The target is the bacterial twitching motility protein PilT.

Target sequence: MISCAVHGKMTVLLNPFLPKSEISDIRTSPVRYFLMRHLDTCIVIAYLNGNKAIAEKLKSHLPDIAINSLVLGELLYGARASARSSENPERLKKFVNIVDIADYDEKSADAYSKIRLSLRQTGRPIGETDMLIASVAIADNAILVTDNTKQFENIENLMLENWLRE

Starting minibinder sequence: MSEDAKKLVDLIFELNRKYGPPPSNKIVPPDEYSDGLKRIASAKTVKEKVELAKEVLKELDEKHDKEFNKIMGLDN

Folding the sequences together gives this model.
């Protein structure tokens, strides 16, 4: 879906590098897809606590990393609720400055209503915040990165990764 | 399409995804991306452009890693 939107842009990008005959062939070539990844709160906390494997994964996937505004709220609350010598306020600020923020919007609301109905019908409720987090990821066609994959596994059309486990 | 042309397409696409216009890399300045593309375009053959594109991508990846480590406190 997104690949069709970038096809003409890729042709224009390649004009200074390839002969025209090679450029015309590109219309028949598959366009590669690069998915955004939304990090759940547990993944960001692991990074802030010094997990180097998470830091390397964050580095390797930039700029295609976001957190949603609900996760941001949880992180900001955690920073405010900690002891006066807050452990990671500067690190959280730096992290937020290098990732995208994914907002809850009309597409998220549409996804949320479908998720909530489906989970009610199958008798597999999850927490309200988790449904909202999943909704933003689905609306963005993103992979949700979380240690709680079992919490999310029954949500249709949600792509999951766990950076804390294989 | 020639094998070198296919390689170049993949390399240019990767450069654009990582360091090109929005959604832009927030760590490596856009001037570095623009200068890298000028270097690749200056080569005369597709094969030479492939080798320069590999070089440019490696240089930008190294700068990205170095600056990321500084910003995130991994290099202290």
């Amino acid at each position: 879906m997104i690949s069709c939107a970038v096809h003409g842009k890729m042709t224009v990008l390649l004009n200074p590098f390839l002969p025209k005959s090679e450029i015309s062939d590109i219309r028949t070539s598959p366009v590669r897809y690069f998915l955004m990844r939304h990090l759940d709160t547990c993944i960001v906390i692991a990074y802030l606590n010094g997990n180097k494997a998470i830091a390397e994964k964050l580095k390797s996937h930039l700029p295609d990393i976001a957190i949603n505004s609900l996760v941001l709220g949880e992180l900001l609350y955690g920073a405010r609720a900690s002891a006066r010598s807050s452990e990671n306020p500067e690190r959280l600020k730096k992290f937020v400055n290098i990732v995208d923020i994914a907002d809850y919007d009309e597409k998220s609301a549409d996804a949320y209503s479908k998720i909530r109905l489906s989970l009610r019908q199958t008798g597999r409720p999850i927490g309200e915040t988790d449904m909202l987090i999943a909704s933003v990821a689905i609306a963005d066609n993103a992979i949700l990165v979380t240690d709680n994959t079992k919490q999310f596994e029954n949500i249709e059309n949600l792509m999951l990764e766990n950076w804390l486990r294989e | 399409m020639s094998e070198d042309a296919k390689k170049l397409v993949d390399l240019i696409f990767e450069l654009n995804r990582k360091y090109g216009p929005p959604p832009s890399n927030k760590i490596v300045p856009p001037d570095e991306y623009s200068d890298g593309l000028k270097r690749i375009a200056s080569a005369k053959t597709v094969k030479e452009k492939v080798e320069l594109a590999k070089e440019v991508l490696k240089e930008l990846d190294e700068k990205h890693d170095k600056e990321f480590n500084k910003i995130m406190g991994l290099d202290n």

The structures are all computed, and every binding outcome is inferred from them rather than measured.

The first step makes N16Y/I27F/M72Y in the binder. N16 has no stable partner, I27 rests against target I98, and M72 lies among target Y47, K94 and I98. The result is a predicted loss, so the starting design remains the parent sequence. The variant cannot be placed reliably on the target. Rigid rings may fit poorly where I27 and M72 sit, though no single mutation can be blamed.

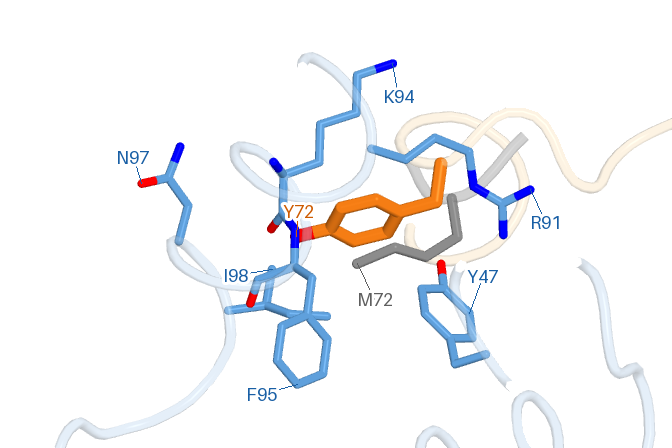
M72Y, overlaid on the earlier pose near target Y47, K94 and I98, with the old side chain gray, the new one orange and target residues blue. Throughout, dashed lines are the polar contacts of just the one model drawn; the text counts only contacts that most of the models share.

Step 2, I12T/M72L, changes M72 along with I12, which touches target L14 and F17 from the first helix. Predicted binding weakens, and the mutations are dropped. The placement is again uncertain. Threonine offers a greasy patch less nonpolar surface, and branched leucine may lack methionine's reach.

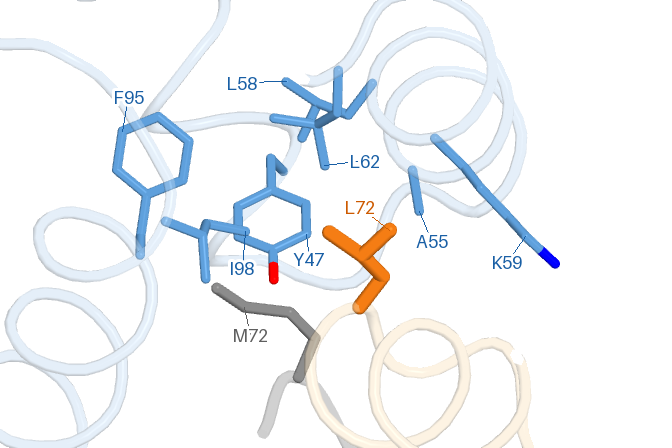
M72L with target Y47, L58, F95 and I98.

In step 3, N16Q/P23R replaces the unpartnered N16 and a loop proline that only grazes target P63 and D100. This brings a predicted gain and becomes the parent sequence. Q16 reaches target L13. R23 forms a salt bridge with target D64, hydrogen-bonds to the backbone of target F34 and lies against target M36 and P63. Both longer side chains seem to span gaps the originals left open.

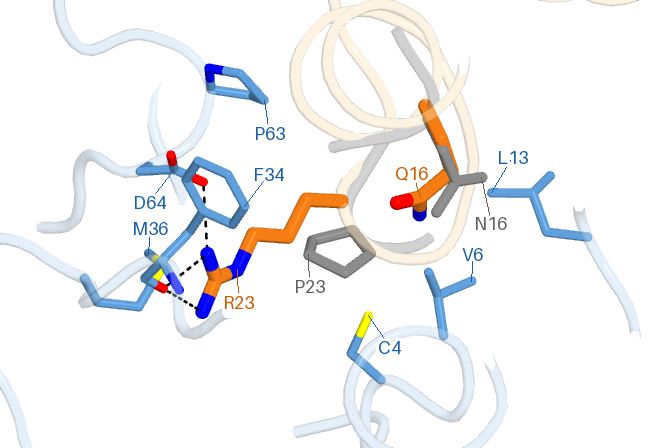
N16Q/P23R with target L13, F34, M36, P63 and D64.

Step 4 tries R17M/K18M. R17 leans on target F34 and pairs with target D64, while K18 just brushes target P63. A large predicted loss follows, and the parent sequence stays. No dependable complex emerges, plausibly because two positive charges disappear near an acidic target residue.

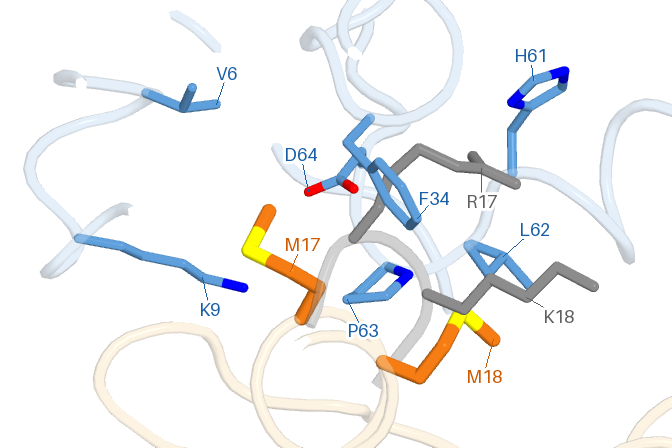
R17M/K18M with target F34, P63 and D64.

R17Y/D65N/N69L, step 5, alters the same arginine and two third-helix residues at target K59: D65 touches it and N69 hydrogen-bonds to it. The variant is set aside with a large predicted loss. Its position on the target is unresolved, but tyrosine cannot replace a salt bridge, nor leucine a side-chain hydrogen bond.

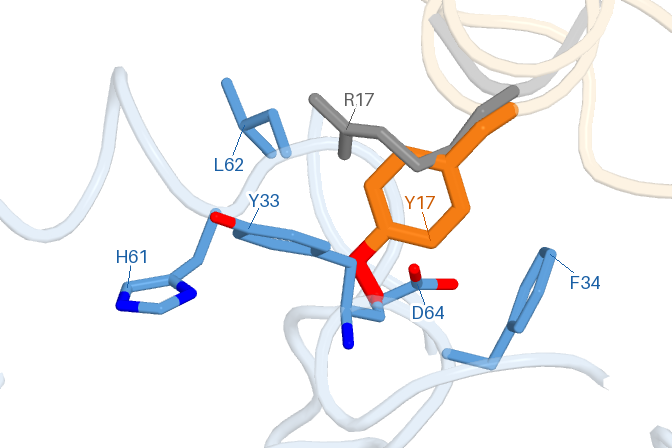
R17Y with target Y33, F34 and D64.

Step 6 is K49Y/N69S/I71S. K49 lies along target F17, N69 bonds to target K59, and I71 meets target K94. The predicted loss is large, leaving the parent sequence unchanged. With no trustworthy arrangement to inspect, one can only suggest that the serines are too short or the tyrosine too bulky.

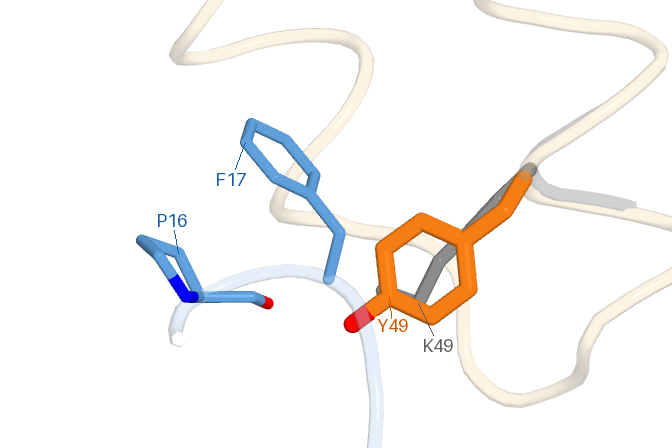
K49Y, overlaid on the earlier pose beside target P16 and F17.

Step 7 introduces D10A/H64Y, where D10 makes a salt bridge with target R32 and H64 touches target L62. The pair yields a predicted gain and is carried forward. A10 has no lasting contact, while Y64 covers target K59 and L62 and hydrogen-bonds to the K59 backbone. Binder M72 adds a backbone hydrogen bond to target Y47. The larger ring may seat the third helix better, and the salt bridge appears dispensable.

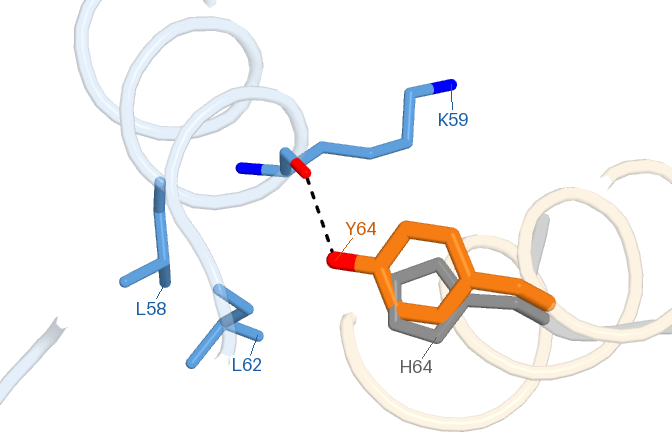
H64Y with target L58, K59 and L62.

For step 8 the mutations are L8S/F13Y/D65E. L8 touches target F17 and L18, F13 covers target M10, L13 and L14, and D65 pairs with target K59. They are rejected with a large predicted loss. E65 keeps the salt bridge, but S8 loses its partners, Y13 moves to target I26, and the binder sits differently. Added polarity probably loosens the first helix's hold on this hydrophobic patch.

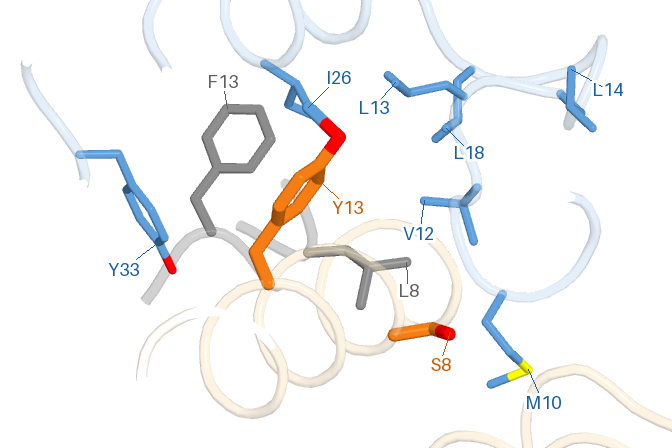
L8S/F13Y with target M10, L13, L14, L18 and I26.

Step 9, A5S/K18R/N25P, involves three residues with only glancing contacts: A5 at target L18 and E22, and K18 and N25 at target P63. The outcome is a large predicted loss, and the parent sequence stands. S5 hydrogen-bonds to target E22, P25 settles against target P63, and R18 remains marginal. However, binder R23 loses its bond to the target F34 backbone. Proline may distort the loop, though the contacts hardly explain so large a drop.

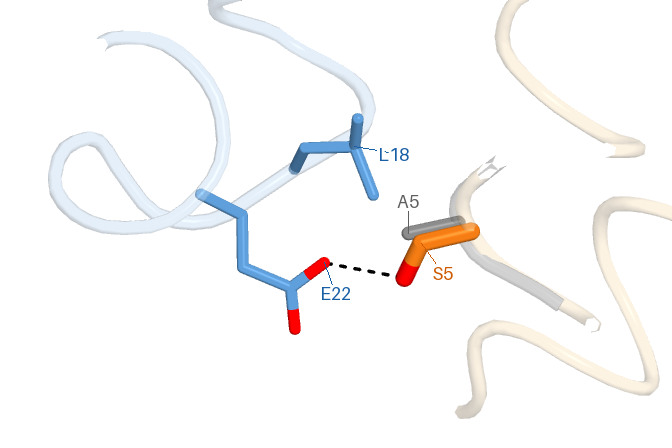
A5S with target L18 and E22.

In step 10, L8R/F68K replaces the leucine at target F17 and L18 and a phenylalanine set among target L58, K59 and L62. Predicted binding falls steeply, so neither is kept. The complex is poorly defined, as might be expected when charges enter two largely nonpolar sites, one beside a target lysine.

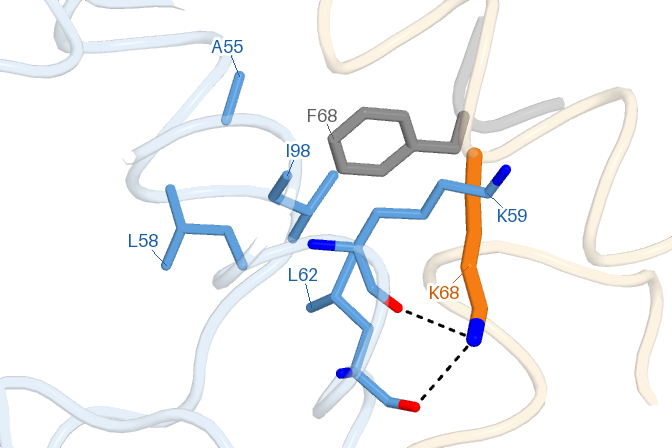
F68K with target L58, K59, L62 and I98.

Step 11, L8I/F13Y/F68Y, changes those two residues and F13, which covers target M10, L13 and L14. This is a predicted loss, and the parent sequence holds. Y68 gains hydrogen bonds to the backbone of target A55 and K59, but I8 lets go of target F17 and Y13 of target L13. The new bonds seemingly cannot make up for poorer packing along the first helix.

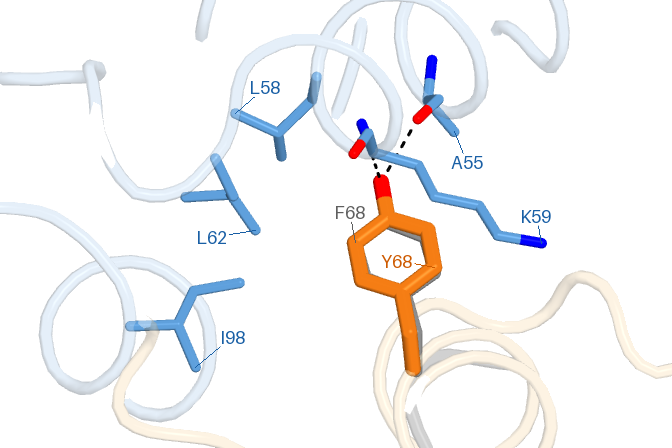
F68Y with target A55, L58, K59, L62 and I98.

Step 12 makes S2E/A5P/R23M. S2 and A5 skim target E22, while R23 engages target F34, M36, P63 and D64. A large predicted loss rules the set out. The binder moves, E2 and P5 find no regular partners, and M23 retains only target P63. The missing salt bridge is a likely cost, as are a helical proline and an acid placed near target E22.

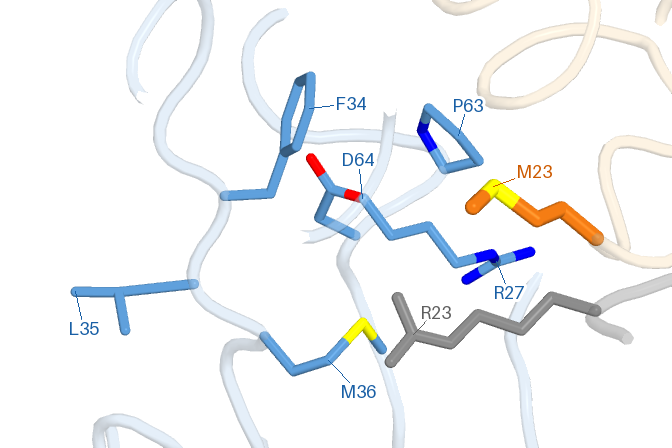
R23M with target F34, M36, P63 and D64.

K18R/S24F/D65V is step 13. K18 and S24 lie at the fringe of target P63, and D65 pairs with target K59. The combination gives a predicted gain and becomes the parent sequence. The binder resettles, with R18 taking over the pairing with target D64 from R23, V65 resting on target L62 and P63, and F24 making no consistent contact. Binder V9 and F13 now reach target P30, and binder E14 meets target F34. Since K18R also appears in the loss at step 9, its value probably depends on this new seating.

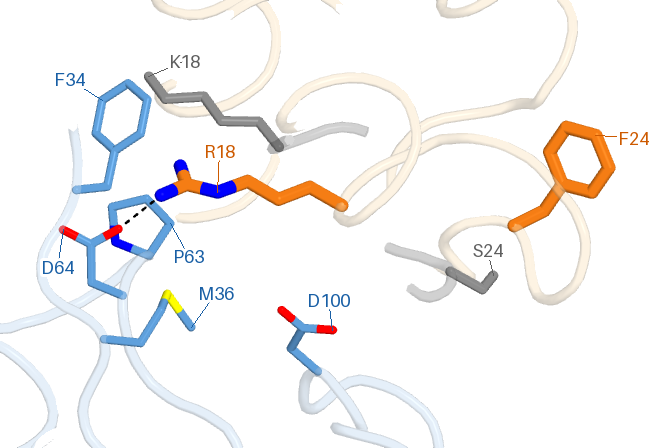
K18R/S24F with target F34, P63, D64 and D100.

Step 14 tests V46P/I71Y, where V46 touches target L18 and I71 touches target K94 and I98. The prediction is a loss, and both are discarded. Y71 keeps its neighbors and adds a backbone hydrogen bond to target K94, but P46 leaves target L18. That lost contact, or binder E14 drawing close to the like-charged target D64, may outweigh the bond.

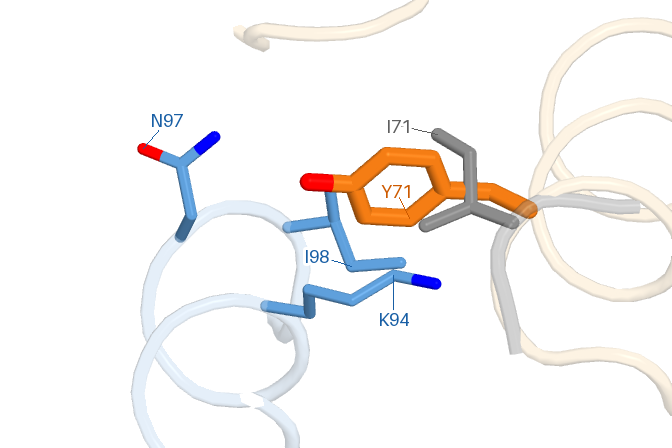
I71Y with target K94, N97 and I98.

Step 15 brings L11N/R18M/D61Y. L11 lies against target Y33 and F34, R18 pairs with target D64, and D61 touches target P63. The predicted loss is large, and the parent sequence is retained. No clear binding arrangement is found. Removing both a salt bridge and a nonpolar contact may undo the hold on this region.

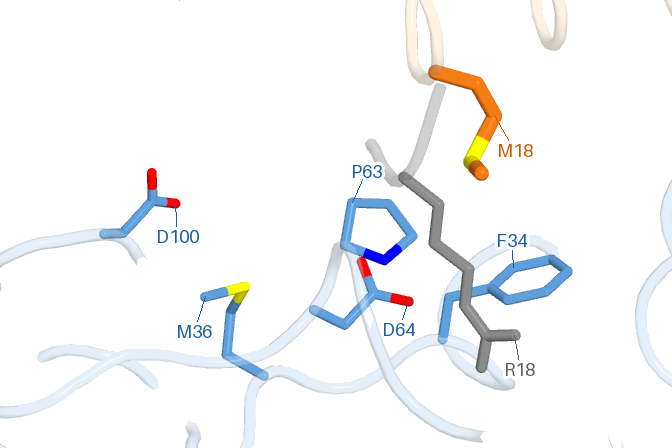
R18M with target F34, P63 and D64.

In step 16, L11E/F13I changes the leucine at target Y33 and F34 and the ring that now touches target A5, L13 and P30. This variant is dropped after a large predicted loss. The binder repositions, E11 has no stable partner, and I13 reaches only target M10. A charge likely suits the aromatic pair poorly, and isoleucine cannot cover as much surface as phenylalanine.

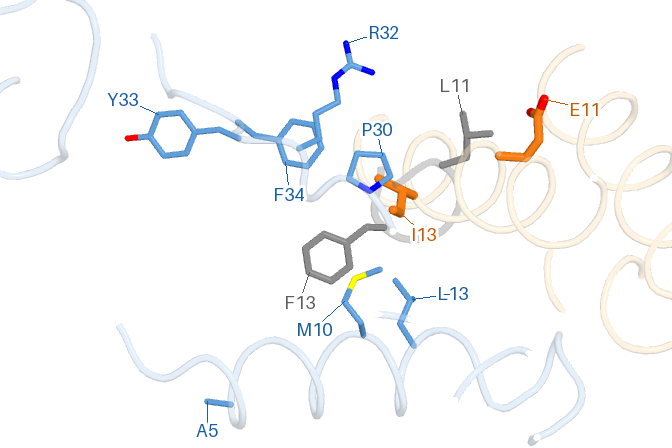
L11E/F13I with target M10, L13, P30, Y33 and F34.

Step 17 is K7E/V9I/N76D. K7 has no regular partner, V9 touches target L14 and P30, and N76 grazes target K59. A predicted gain makes this the new parent sequence. E7 lies against target Y33 and hydrogen-bonds to it, I9 extends to target L18 and I26, and D76 stays peripheral. Binder E14 also bonds to the backbone of target Y33. Fuller packing and these polar links plausibly secure the first helix together.

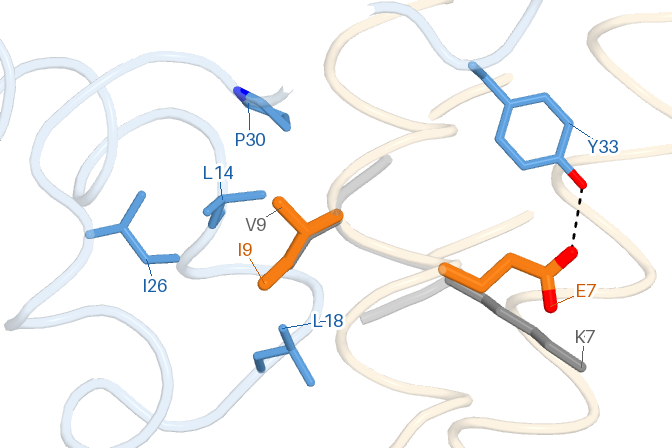
K7E/V9I with target L14, L18, I26, P30 and Y33.

Step 18 applies E14Q/N25P/K26Y. E14 touches target Y33 and F34 and bonds to the Y33 backbone, N25 is unpartnered, and K26 rests on target N97. The result is a large predicted loss, so the parent sequence is kept. Q14 holds only target F34, P25 finds no partner, and Y26 scarcely reaches target N97. Binder E7 also parts from target Y33, suggesting that the network around this tyrosine matters, although the loop proline may share the blame.

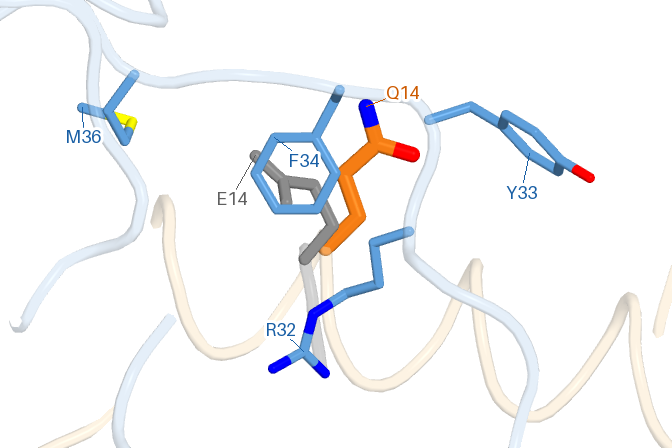
E14Q with target R32, Y33, F34 and M36.

The best design comes from step 17. It carries K7E/V9I/D10A/N16Q/K18R/P23R/S24F/H64Y/D65V/N76D and shows a large predicted gain over the start, with a confidently modelled interface.

Final sequence: MSEDAKELIALIFELQRRYGPPRFNKIVPPDEYSDGLKRIASAKTVKEKVELAKEVLKELDEKYVKEFNKIMGLDD

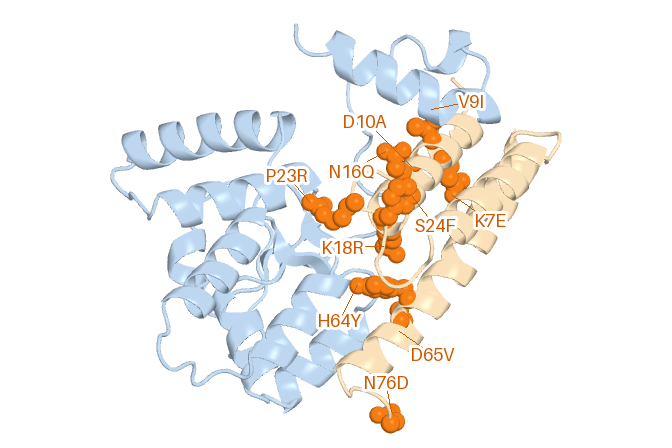
The whole final complex, with the target pale blue, the binder pale orange and side chains that differ from the start as orange spheres.

The predictions favor a binder that covers two hydrophobic patches on PilT. At the first, formed by target M10, L13, L14, F17, L18, I26 and P30, they favor binder L8, I9, I12 and F13, with L37, I40, A41, V46 and K49 enclosing target F17 and L18. At the second, around target Y47, L58, L62, P63, F95 and I98, they favor aromatic Y64 and F68, compact V65 and I71, and flexible M72.

Between the patches, the favored side chains are nonpolar L11 and hydrogen-bonding E7 and E14 at target Y33. Arginines suit the target's acids, with binder R18 pairing with target D64 and binder R23 ending up at target D103.

The predictions argue against polar or charged replacements at binder positions 8, 11, 12 and 68, uncharged ones for the arginines at 17, 18 and 23, and substitution of F13 or M72. Every variant that adds a proline also shows a predicted loss. Because the mutations come in groups, these preferences are inferences, but new hydrogen bonds repeatedly fail to rescue variants that give up established contacts.